# Shaping an antibody interface against a bacterial ABM domain

How does an antibody grip a surface that mixes oily side chains with charges of both signs? This site, on a bacterial ABM domain-containing protein, asks for nonpolar packing across helices, strands and loops while accommodating lysine, arginine and glutamate.

Target sequence: MKTVVVRYQVKPEAASQNEELIRQVFVQLERERPAGLHYQVFRLQDGLGFLHVASSRGDGPQANPLTTLDAFRNFVANIKERCTEPPQTTLVQLIGKYDGLG

Starting antibody Fv: VH: EVQLVESGGGLVQPGGSLRLSCAASGLPSFFTIESWVRQAPGKGLEWVSVFWFADITNNADSVKGRFTISRDNSKNTLYLQMNSLRAEDTAVYYCARDDLFDFRDVWGQGTTVTVSS VL: DIQMTQSPSSLSASVGDRVTITCRASQSKYSDKNWYQQKPGKAPKLLIYAKSTRYSGVPSRFSGSGSGTDFTLTISSLQPEDFAIYYCQEIDFSSLKMTFGPGTKVDIK

The two are predicted to dock like this:
């Protein structure tokens, strides 16, 4: 299992578009319900920052169900234009997890 | 830093086959685009094949049905299988990697393929 | 059948000249638009990505702009090391294609 944290900031004029593209990713996820993915996206309080937390069970890049989604491809397209600088991607180690429902 | 090294070029007769390799020194991120781009002598850059994230591939019309791009993750190596080679496939073949979330663009130095009788 | 166009195909210029190269992409949305420089016997090097952002280490005399499907590379004051071939590139996330323009050769006058 691999977990990555991606943090970035977008240009003010791109913030609404960036959020809408992400909402369409979640529309597709809710419809297709792929297994083996945990995915959360936060828009920070300043309205310009975004934080993605993604976990997948498989080995290597091809095991990430997000990358098979048309909506995710639309989100990734032109991300370089929306960002003020390159996103920060950090591979993280799970130390603890609490799920009140599970 | 990521480095790309191509290999597998050489002289081959029309109708023959070659497999090009592109060994990378660094693992790809989740969101990379890897490609083969060729340049015939005295000509411009022509994309040949792209390996998109999620193992989606696409080939240029000029090589569709003859060339196959693939990746071996355990060896961190991109391949181009070239079949039914023609004289117009003669070129320097570059591999390139675009790490979409690091905004990094890396090219190899190329490997030469010559198709002649 | 969508192909990129790039003009001019060649130009001659003197050191200090302003040079403008134009390119037309296949679409304005869901594609990245880039500029590359290539010198003889070398792999291409990225100059501009996202239409207008200079790649790391690229001198400020290089700039990019664009609107819709049209995008341009400008060299504000040509230097001796800038005599090369310049290629535009489109990475199209809708059609899953990566294409290059035919190139512009910039020669010493």
């Amino acid at each position: 299992m691999k977990t990555v944290v991606v943090r970035y900031q977008v240009k003010p004029e791109a913030a609404s578009q960036n959020e809408e593209l992400i909402r369409q990713v979640f529309v597709q996820l809710e419809r297709e319900r792929p297994a083996g993915l945990h995915y959360q996206v936060f828009r920070l309080q300043d309205g310009l920052g975004f934080l993605h937390v993604a976990s997948s069970r498989g080995d290597g890049p091809q095991a990430n169900p997000l990358t098979t989604l048309d909506a995710f491809r639309n989100f990734v397209a032109n991300i370089k234009e929306r960002c003020t600088e390159p996103p920060q991607t950090t591979l993280v180690q799970l130390i603890g997890k609490y799920d009140g429902l599970g | 830093e990521v480095q790309l090294v191509e290999s597998g070029g050489g002289l081959v007769q029309p109708g023959g086959s070659l497999r090009l390799s592109c060994a990378a020194s660094g693992l790809p991120s989740f969101f990379t685009i890897e490609s083969w781009v060729r340049q015939a002598p005295g000509k411009g850059l022509e994309w040949v094949s792209v390996f998109w994230f999620a193992d989606i591939t696409n080939n240029a019309d000029s090589v569709k049905g003859r060339f196959t791009i693939s990746r071996d993750n355990s060896k961190n190596t991109l391949y181009l299988q070239m079949n039914s080679l023609r004289a117009e496939d003669t070129a320097v073949y570059y591999c390139a990697r675009d790490d979409l979330f690091d905004f990094r663009d890396v090219w190899g130095q190329g490997t030469t393929v010559t198709v002649s009788s | 059948d969508i192909q990129m166009t790039q003009s001019p195909s060649s130009l001659s210029a003197s050191v200090g000249d302003r040079v403008t190269i134009t390119c037309r992409a296949s679409q304005s949305k869901y594609s990245d638009k880039n500029w590359y420089q290539q010198k003889p016997g070398k792999a291409p090097k990225l100059l501009i990505y996202a239409k207008s952002t200079r790649y790391s280490g690229v001198p400020s005399r290089f700039s990019g702009s664009g609107s819709g499907t049209d995008f341009t590379l400008t060299i504000s004051s040509l230097q001796p090391e800038d005599f090369a071939i310049y290629y535009c590139q489109e990475i199209d996330f809708s059609s899953l294609k990566m294409t290059f323009g035919p190139g512009t050769k910039v020669d010493i006058k």

Numbering runs sequentially along each chain, without a standard antibody scheme. All structures and binding outcomes here are computed, and none has been checked by experiment. Each candidate is compared with the parent sequence, the best design up to that point.

## Candidate 1

Are VH Phe103Leu, VL Tyr30Phe and VL Phe93Leu together predicted to tighten or loosen binding?

Result: Loosen it greatly. In the parent, VH Phe103 in CDR-H3 rests against target Lys80, Cys83, Pro86 and Pro87. VL Tyr30 meets target Asn74, Ala77 and Asn78, and VL Phe93 covers Ala77. The variant has no reliable pose, and this candidate cannot separate the three changes.

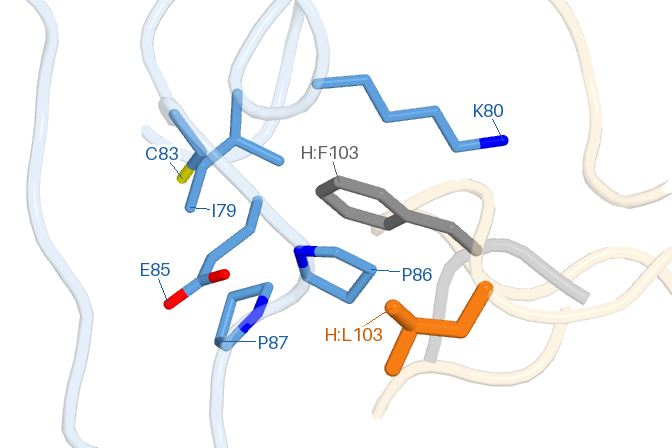
VH Phe103Leu on the parent's pose near target Lys80, Cys83, Pro86 and Pro87, with the old side chain gray, the new orange and the target blue. These views use one predicted model apiece and draw its polar contacts as dashes; some don't hold up in repeat predictions, and the text doesn't count them.

## Candidate 2

Is the VL Ala50Gln variant predicted to be the better binder?

Result: No, far worse. VL Ala50 in CDR-L2 lies against target Lys80 and Glu81. Glutamine yields no dependable pose, perhaps because it needs more room.

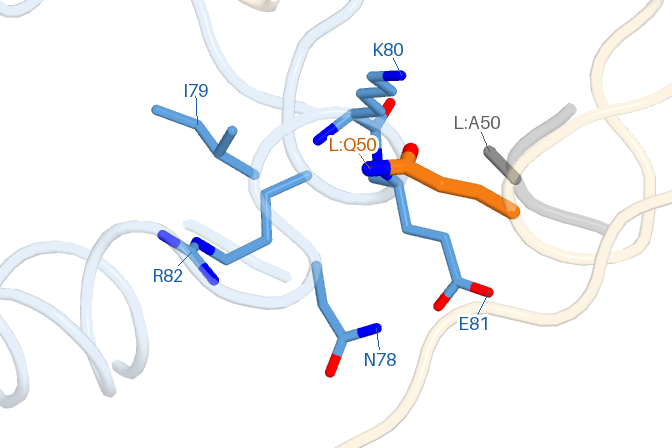
VL Ala50Gln on the parent's pose, beside target Lys80 and Glu81.

## Candidate 3

Would I regret ordering VL Tyr49Arg, judging by predicted binding?

Result: Probably; it gets much worse. This framework tyrosine leans on target Lys80. Arginine removes the ring and brings like charges together, which may explain the uncertain docking.

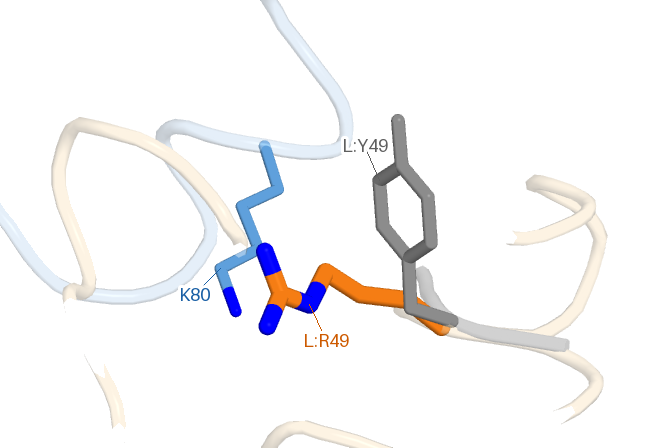
VL Tyr49Arg on the parent's pose, beside target Lys80.

## Candidate 4

Is VL Ala50Leu expected to bind more tightly or more loosely?

Result: Much more loosely, with no settled pose. Nonpolar leucine fares as polar glutamine does, suggesting that size is the obstacle beside target Lys80 and Glu81.

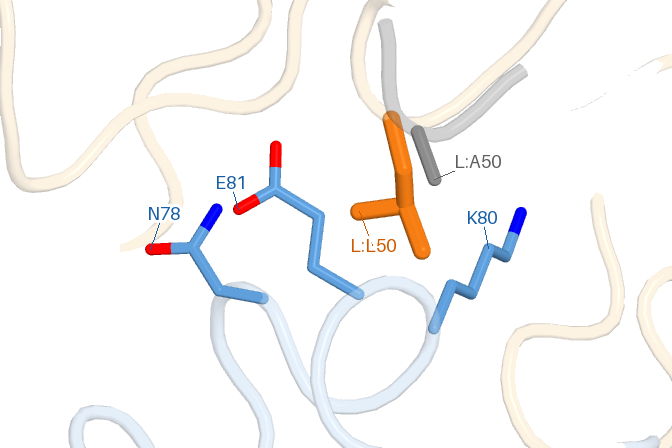
VL Ala50Leu on the parent's pose, near target Asn78, Lys80 and Glu81.

## Candidate 5

Does VH Phe103Tyr make a better predicted binder?

Result: No, a far worse one, without a trustworthy pose. The ring survives, so the added hydroxyl may be too bulky or polar for the patch around target Cys83, Pro86 and Pro87.

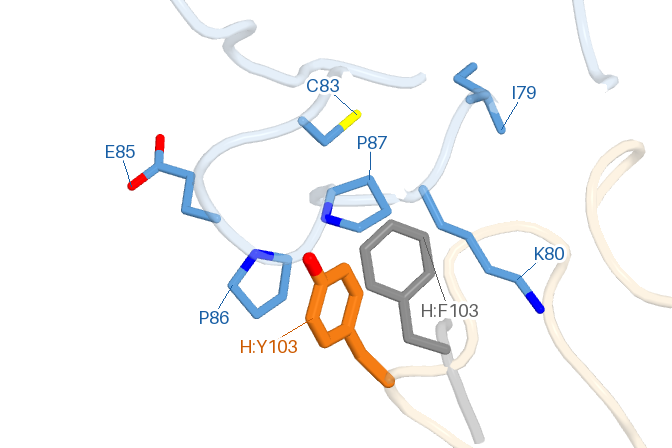
VH Phe103Tyr near target Lys80, Cys83, Pro86 and Pro87.

## Candidate 6

Would I regret ordering VH Pro28Asp, Ile56Phe and Asp102Tyr together?

Result: Probably; predicted binding falls sharply. The original residues only graze target Pro61, Arg73 and Pro86, respectively. Such faint contacts do not explain why the variant lacks a convincing pose.

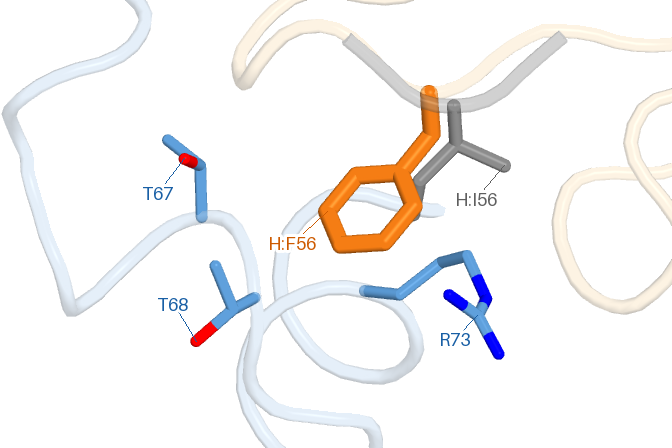
VH Ile56Phe on the parent's pose, near target Thr67, Thr68 and Arg73.

## Candidate 7

Is VH Phe103Ile a tighter or looser binder in the prediction?

Result: Looser, and its placement is uncertain. Isoleucine stays hydrophobic, but its branched shape probably cannot match a flat ring against the target's prolines.

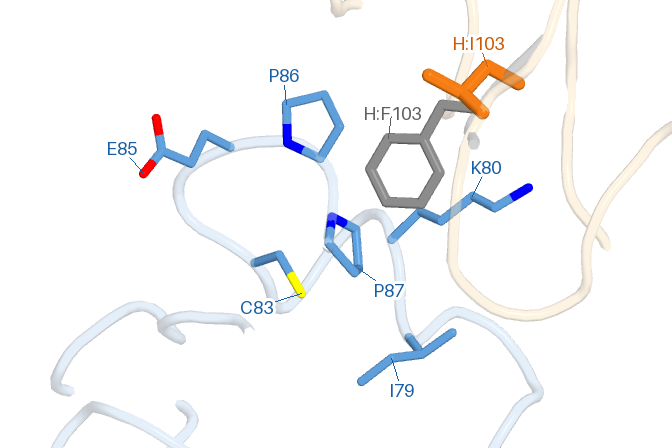
VH Phe103Ile near target Ile79, Cys83, Pro86 and Pro87.

## Candidate 8

Is VH Asp98Phe predicted to be the better binder?

Result: No, far worse. VH Asp98 in CDR-H3 forms a salt bridge with target Lys80. Phenylalanine cannot supply that charge, and no firm pose emerges.

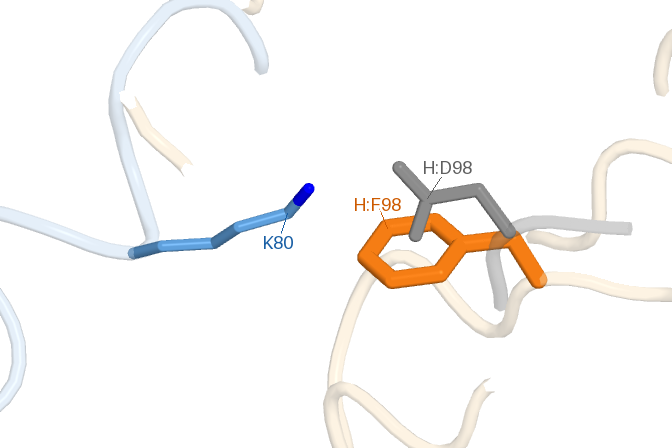
VH Asp98Phe beside target Lys80.

## Candidate 9

Is VH Asp98Lys an order I would regret?

Result: Probably; modelled binding is much worse, again with unreliable docking. Lysine would confront target Lys80 with a like charge. Both replacements remove the acid, the likeliest shared cause.

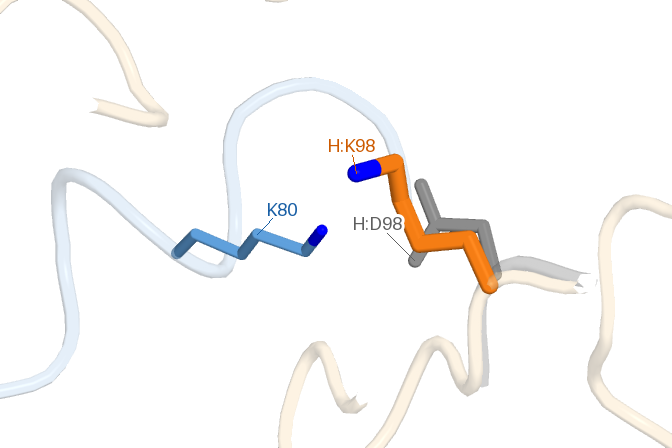
VH Asp98Lys on the parent's pose, beside target Lys80.

## Candidate 10

Do VH Phe30Leu, VL Tyr49Val and VL Phe93Trp tighten or loosen predicted binding?

Result: They loosen it greatly. The parent's three rings contact target Val4, Lys80 and Ala77, respectively. Two positions shrink and one grows, and with no credible pose the cause stays unresolved.

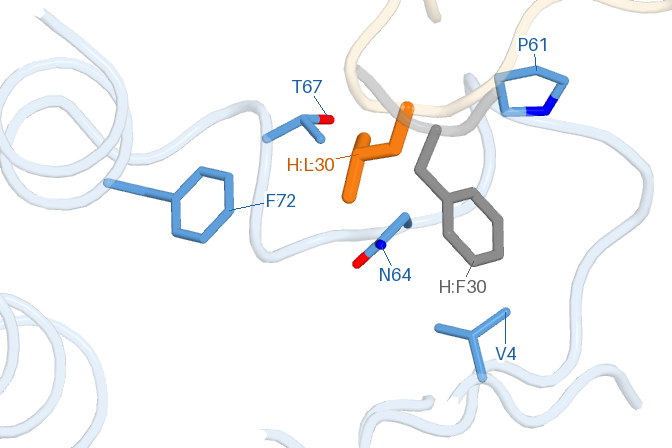
VH Phe30Leu on the parent's pose, near target Val4, Pro61 and Phe72.

## Candidate 11

Is VH Phe103Gln expected to outperform the parent sequence?

Result: No, it does far worse and finds no secure placement. A flexible polar amide seems a poor substitute for a ring on this largely nonpolar patch.

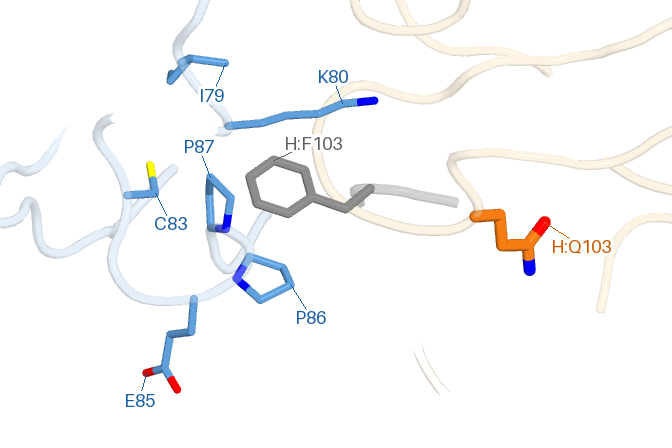
VH Phe103Gln on the parent's pose, near target Cys83, Pro86 and Pro87.

## Candidate 12

Would I regret ordering VH Arg104Ser with VL Ser31Thr and Lys51Ala?

Result: Not really; predicted binding is about the same. VH position 104 makes no steady contact either way. VL Thr31 only brushes target Asn78 and Glu81, losing serine's backbone hydrogen bond to Asn78, and VL Ala51 gives up the salt bridge to Glu81. Those bonds appear dispensable here, although packing shifts elsewhere could compensate. The parent is kept.

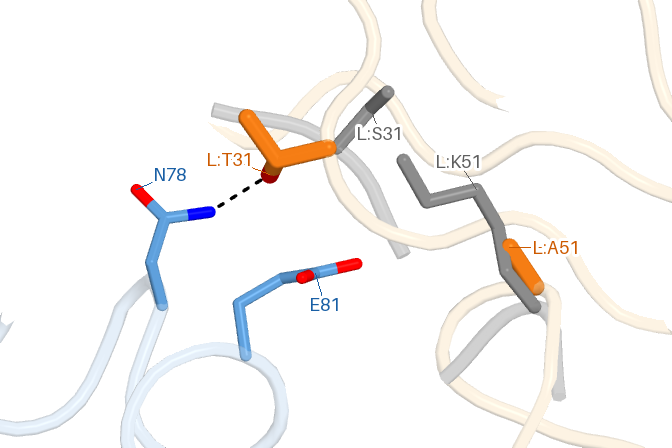
VL Ser31Thr and Lys51Ala near target Asn78 and Glu81, with the parent laid onto the new pose.

## Candidate 13

Is VH Phe103Leu alone predicted to bind more tightly or more loosely?

Result: Far more loosely, with no dependable pose. This change suffices to reproduce the outcome of candidate 1, leaving its VL changes unjudged. Hydrophobicity alone apparently cannot replace phenylalanine's shape.

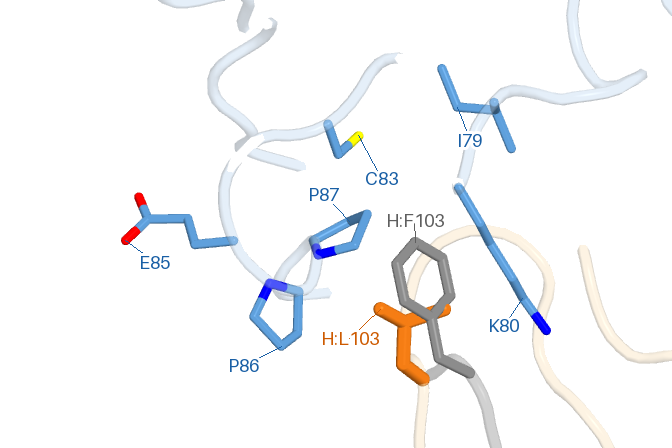
VH Phe103Leu near target Lys80, Cys83, Pro86 and Pro87.

## Candidate 14

Is VH Phe101Tyr predicted to be the better binder?

Result: Yes, far better. In CDR-H3, phenylalanine touches target Val6 and Ile79. Tyrosine instead lies across the strand residues Val4, Val6 and Thr89, and its backbone hydrogen-bonds to Thr89. VH Phe103 picks up target Ile79, while VH Phe30 leaves Val4.

The hydroxyl may favor a ring position that seats the loop better against the strands. This becomes the parent sequence.

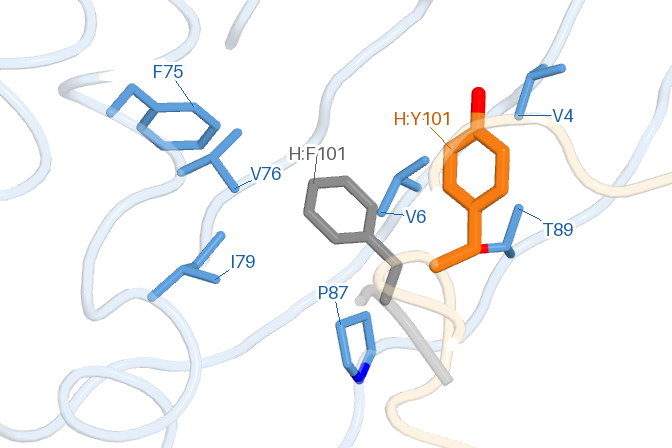
VH Phe101Tyr near target Val4, Val6, Ile79 and Thr89.

## Candidate 15

Would I regret ordering VH Phe53Leu, VH Asp105Tyr and VL Lys33Arg together?

Result: No, predicted binding improves. In CDR-H2, VH position 53 trades target Thr67 and Val76 for Arg73, and neighboring VH Trp52 gains Arg73 and Ala77. VH position 105, previously without steady contact, now lies against target Lys80 and hydrogen-bonds to it; tyrosine can suit both lysine's carbon chain and its charged tip. VL position 33 stays out of steady contact.

No single change can claim the gain, and all three pass into the parent sequence.

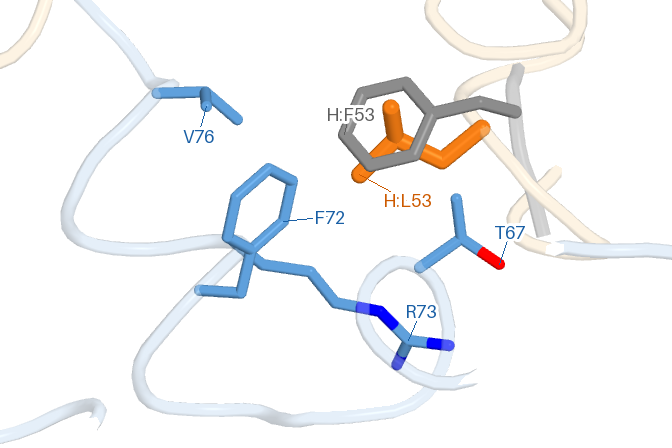
VH Phe53Leu near target Thr67, Phe72, Arg73 and Val76.

## Candidate 16

Is VH Asp55Ala a tighter or looser binder in the prediction?

Result: Tighter. In the current parent, this CDR-H2 aspartate forms a salt bridge with target Arg73. Alanine only skims Thr67 and Arg73, but VH Leu53 gains packing on target Thr67. Better loop packing may outweigh a charge pair that is costly to strip of water. The change is carried forward.

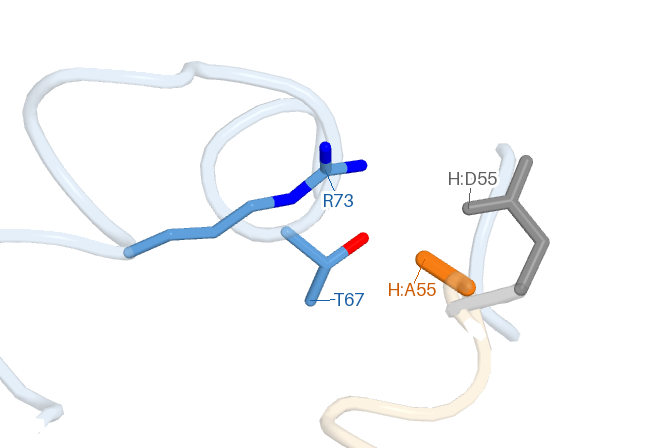
VH Asp55Ala beside target Thr67 and Arg73.

## Candidate 17

Do VH Phe30Val, VH Asp102Lys and VL Lys51Val make a better predicted binder?

Result: No, a far worse one, with no reliable pose. VH Phe30 now rests on target Pro61, VH Asp102 grazes Pro86 and Pro87, and VL Lys51 grazes Glu81. The lost ring or the reversed charge could matter, but neither is isolated.

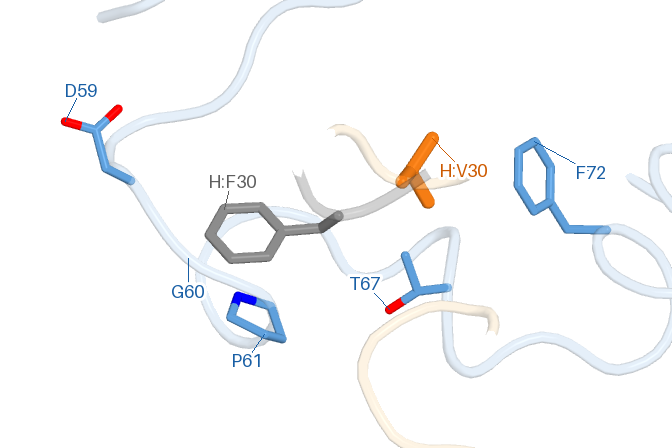
VH Phe30Val on the parent's pose, near target Gly60, Pro61 and Thr67.

## The resulting design

Candidate 16 is the overall best, with a confidently modelled interface and much better predicted binding than the start. It carries VH Phe53Leu, Asp55Ala, Phe101Tyr and Asp105Tyr, plus VL Lys33Arg.

Final sequence: VH: EVQLVESGGGLVQPGGSLRLSCAASGLPSFFTIESWVRQAPGKGLEWVSVFWLAAITNNADSVKGRFTISRDNSKNTLYLQMNSLRAEDTAVYYCARDDLYDFRYVWGQGTTVTVSS VL: DIQMTQSPSSLSASVGDRVTITCRASQSKYSDRNWYQQKPGKAPKLLIYAKSTRYSGVPSRFSGSGSGTDFTLTISSLQPEDFAIYYCQEIDFSSLKMTFGPGTKVDIK

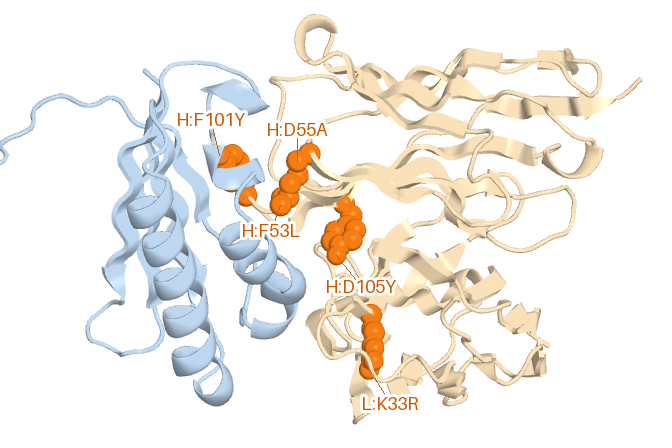
The final complex, with the target pale blue, the binder pale orange and side chains that differ from the start as orange spheres.

## What this target wants

The predictions favor a binder that surrounds target Lys80 with an acid at VH 98, tyrosine at VL 49 and a small alanine at VL 50. Tyrosine at VH 105 joins them, though it is never tested alone.

They also favor two distinct CDR-H3 rings: phenylalanine at VH 103 against target Ile79, Cys83, Pro86 and Pro87, and tyrosine at VH 101 across Val4, Val6 and Thr89. Around target Thr67, Arg73, Val76 and Ala77, the best model uses nonpolar packing from VH Phe31, Trp52, Leu53 and Leu100 and VL Phe93, with alanine preferred over aspartate at VH 55.

The predictions argue against replacing VH Phe103, even with tyrosine, enlarging VL Ala50, removing the acid at VH 98, or placing positive charge beside target Lys80. Salt bridges deserve individual judgment: the one to Lys80 appears central, while those to target Arg73 and Glu81 appear expendable.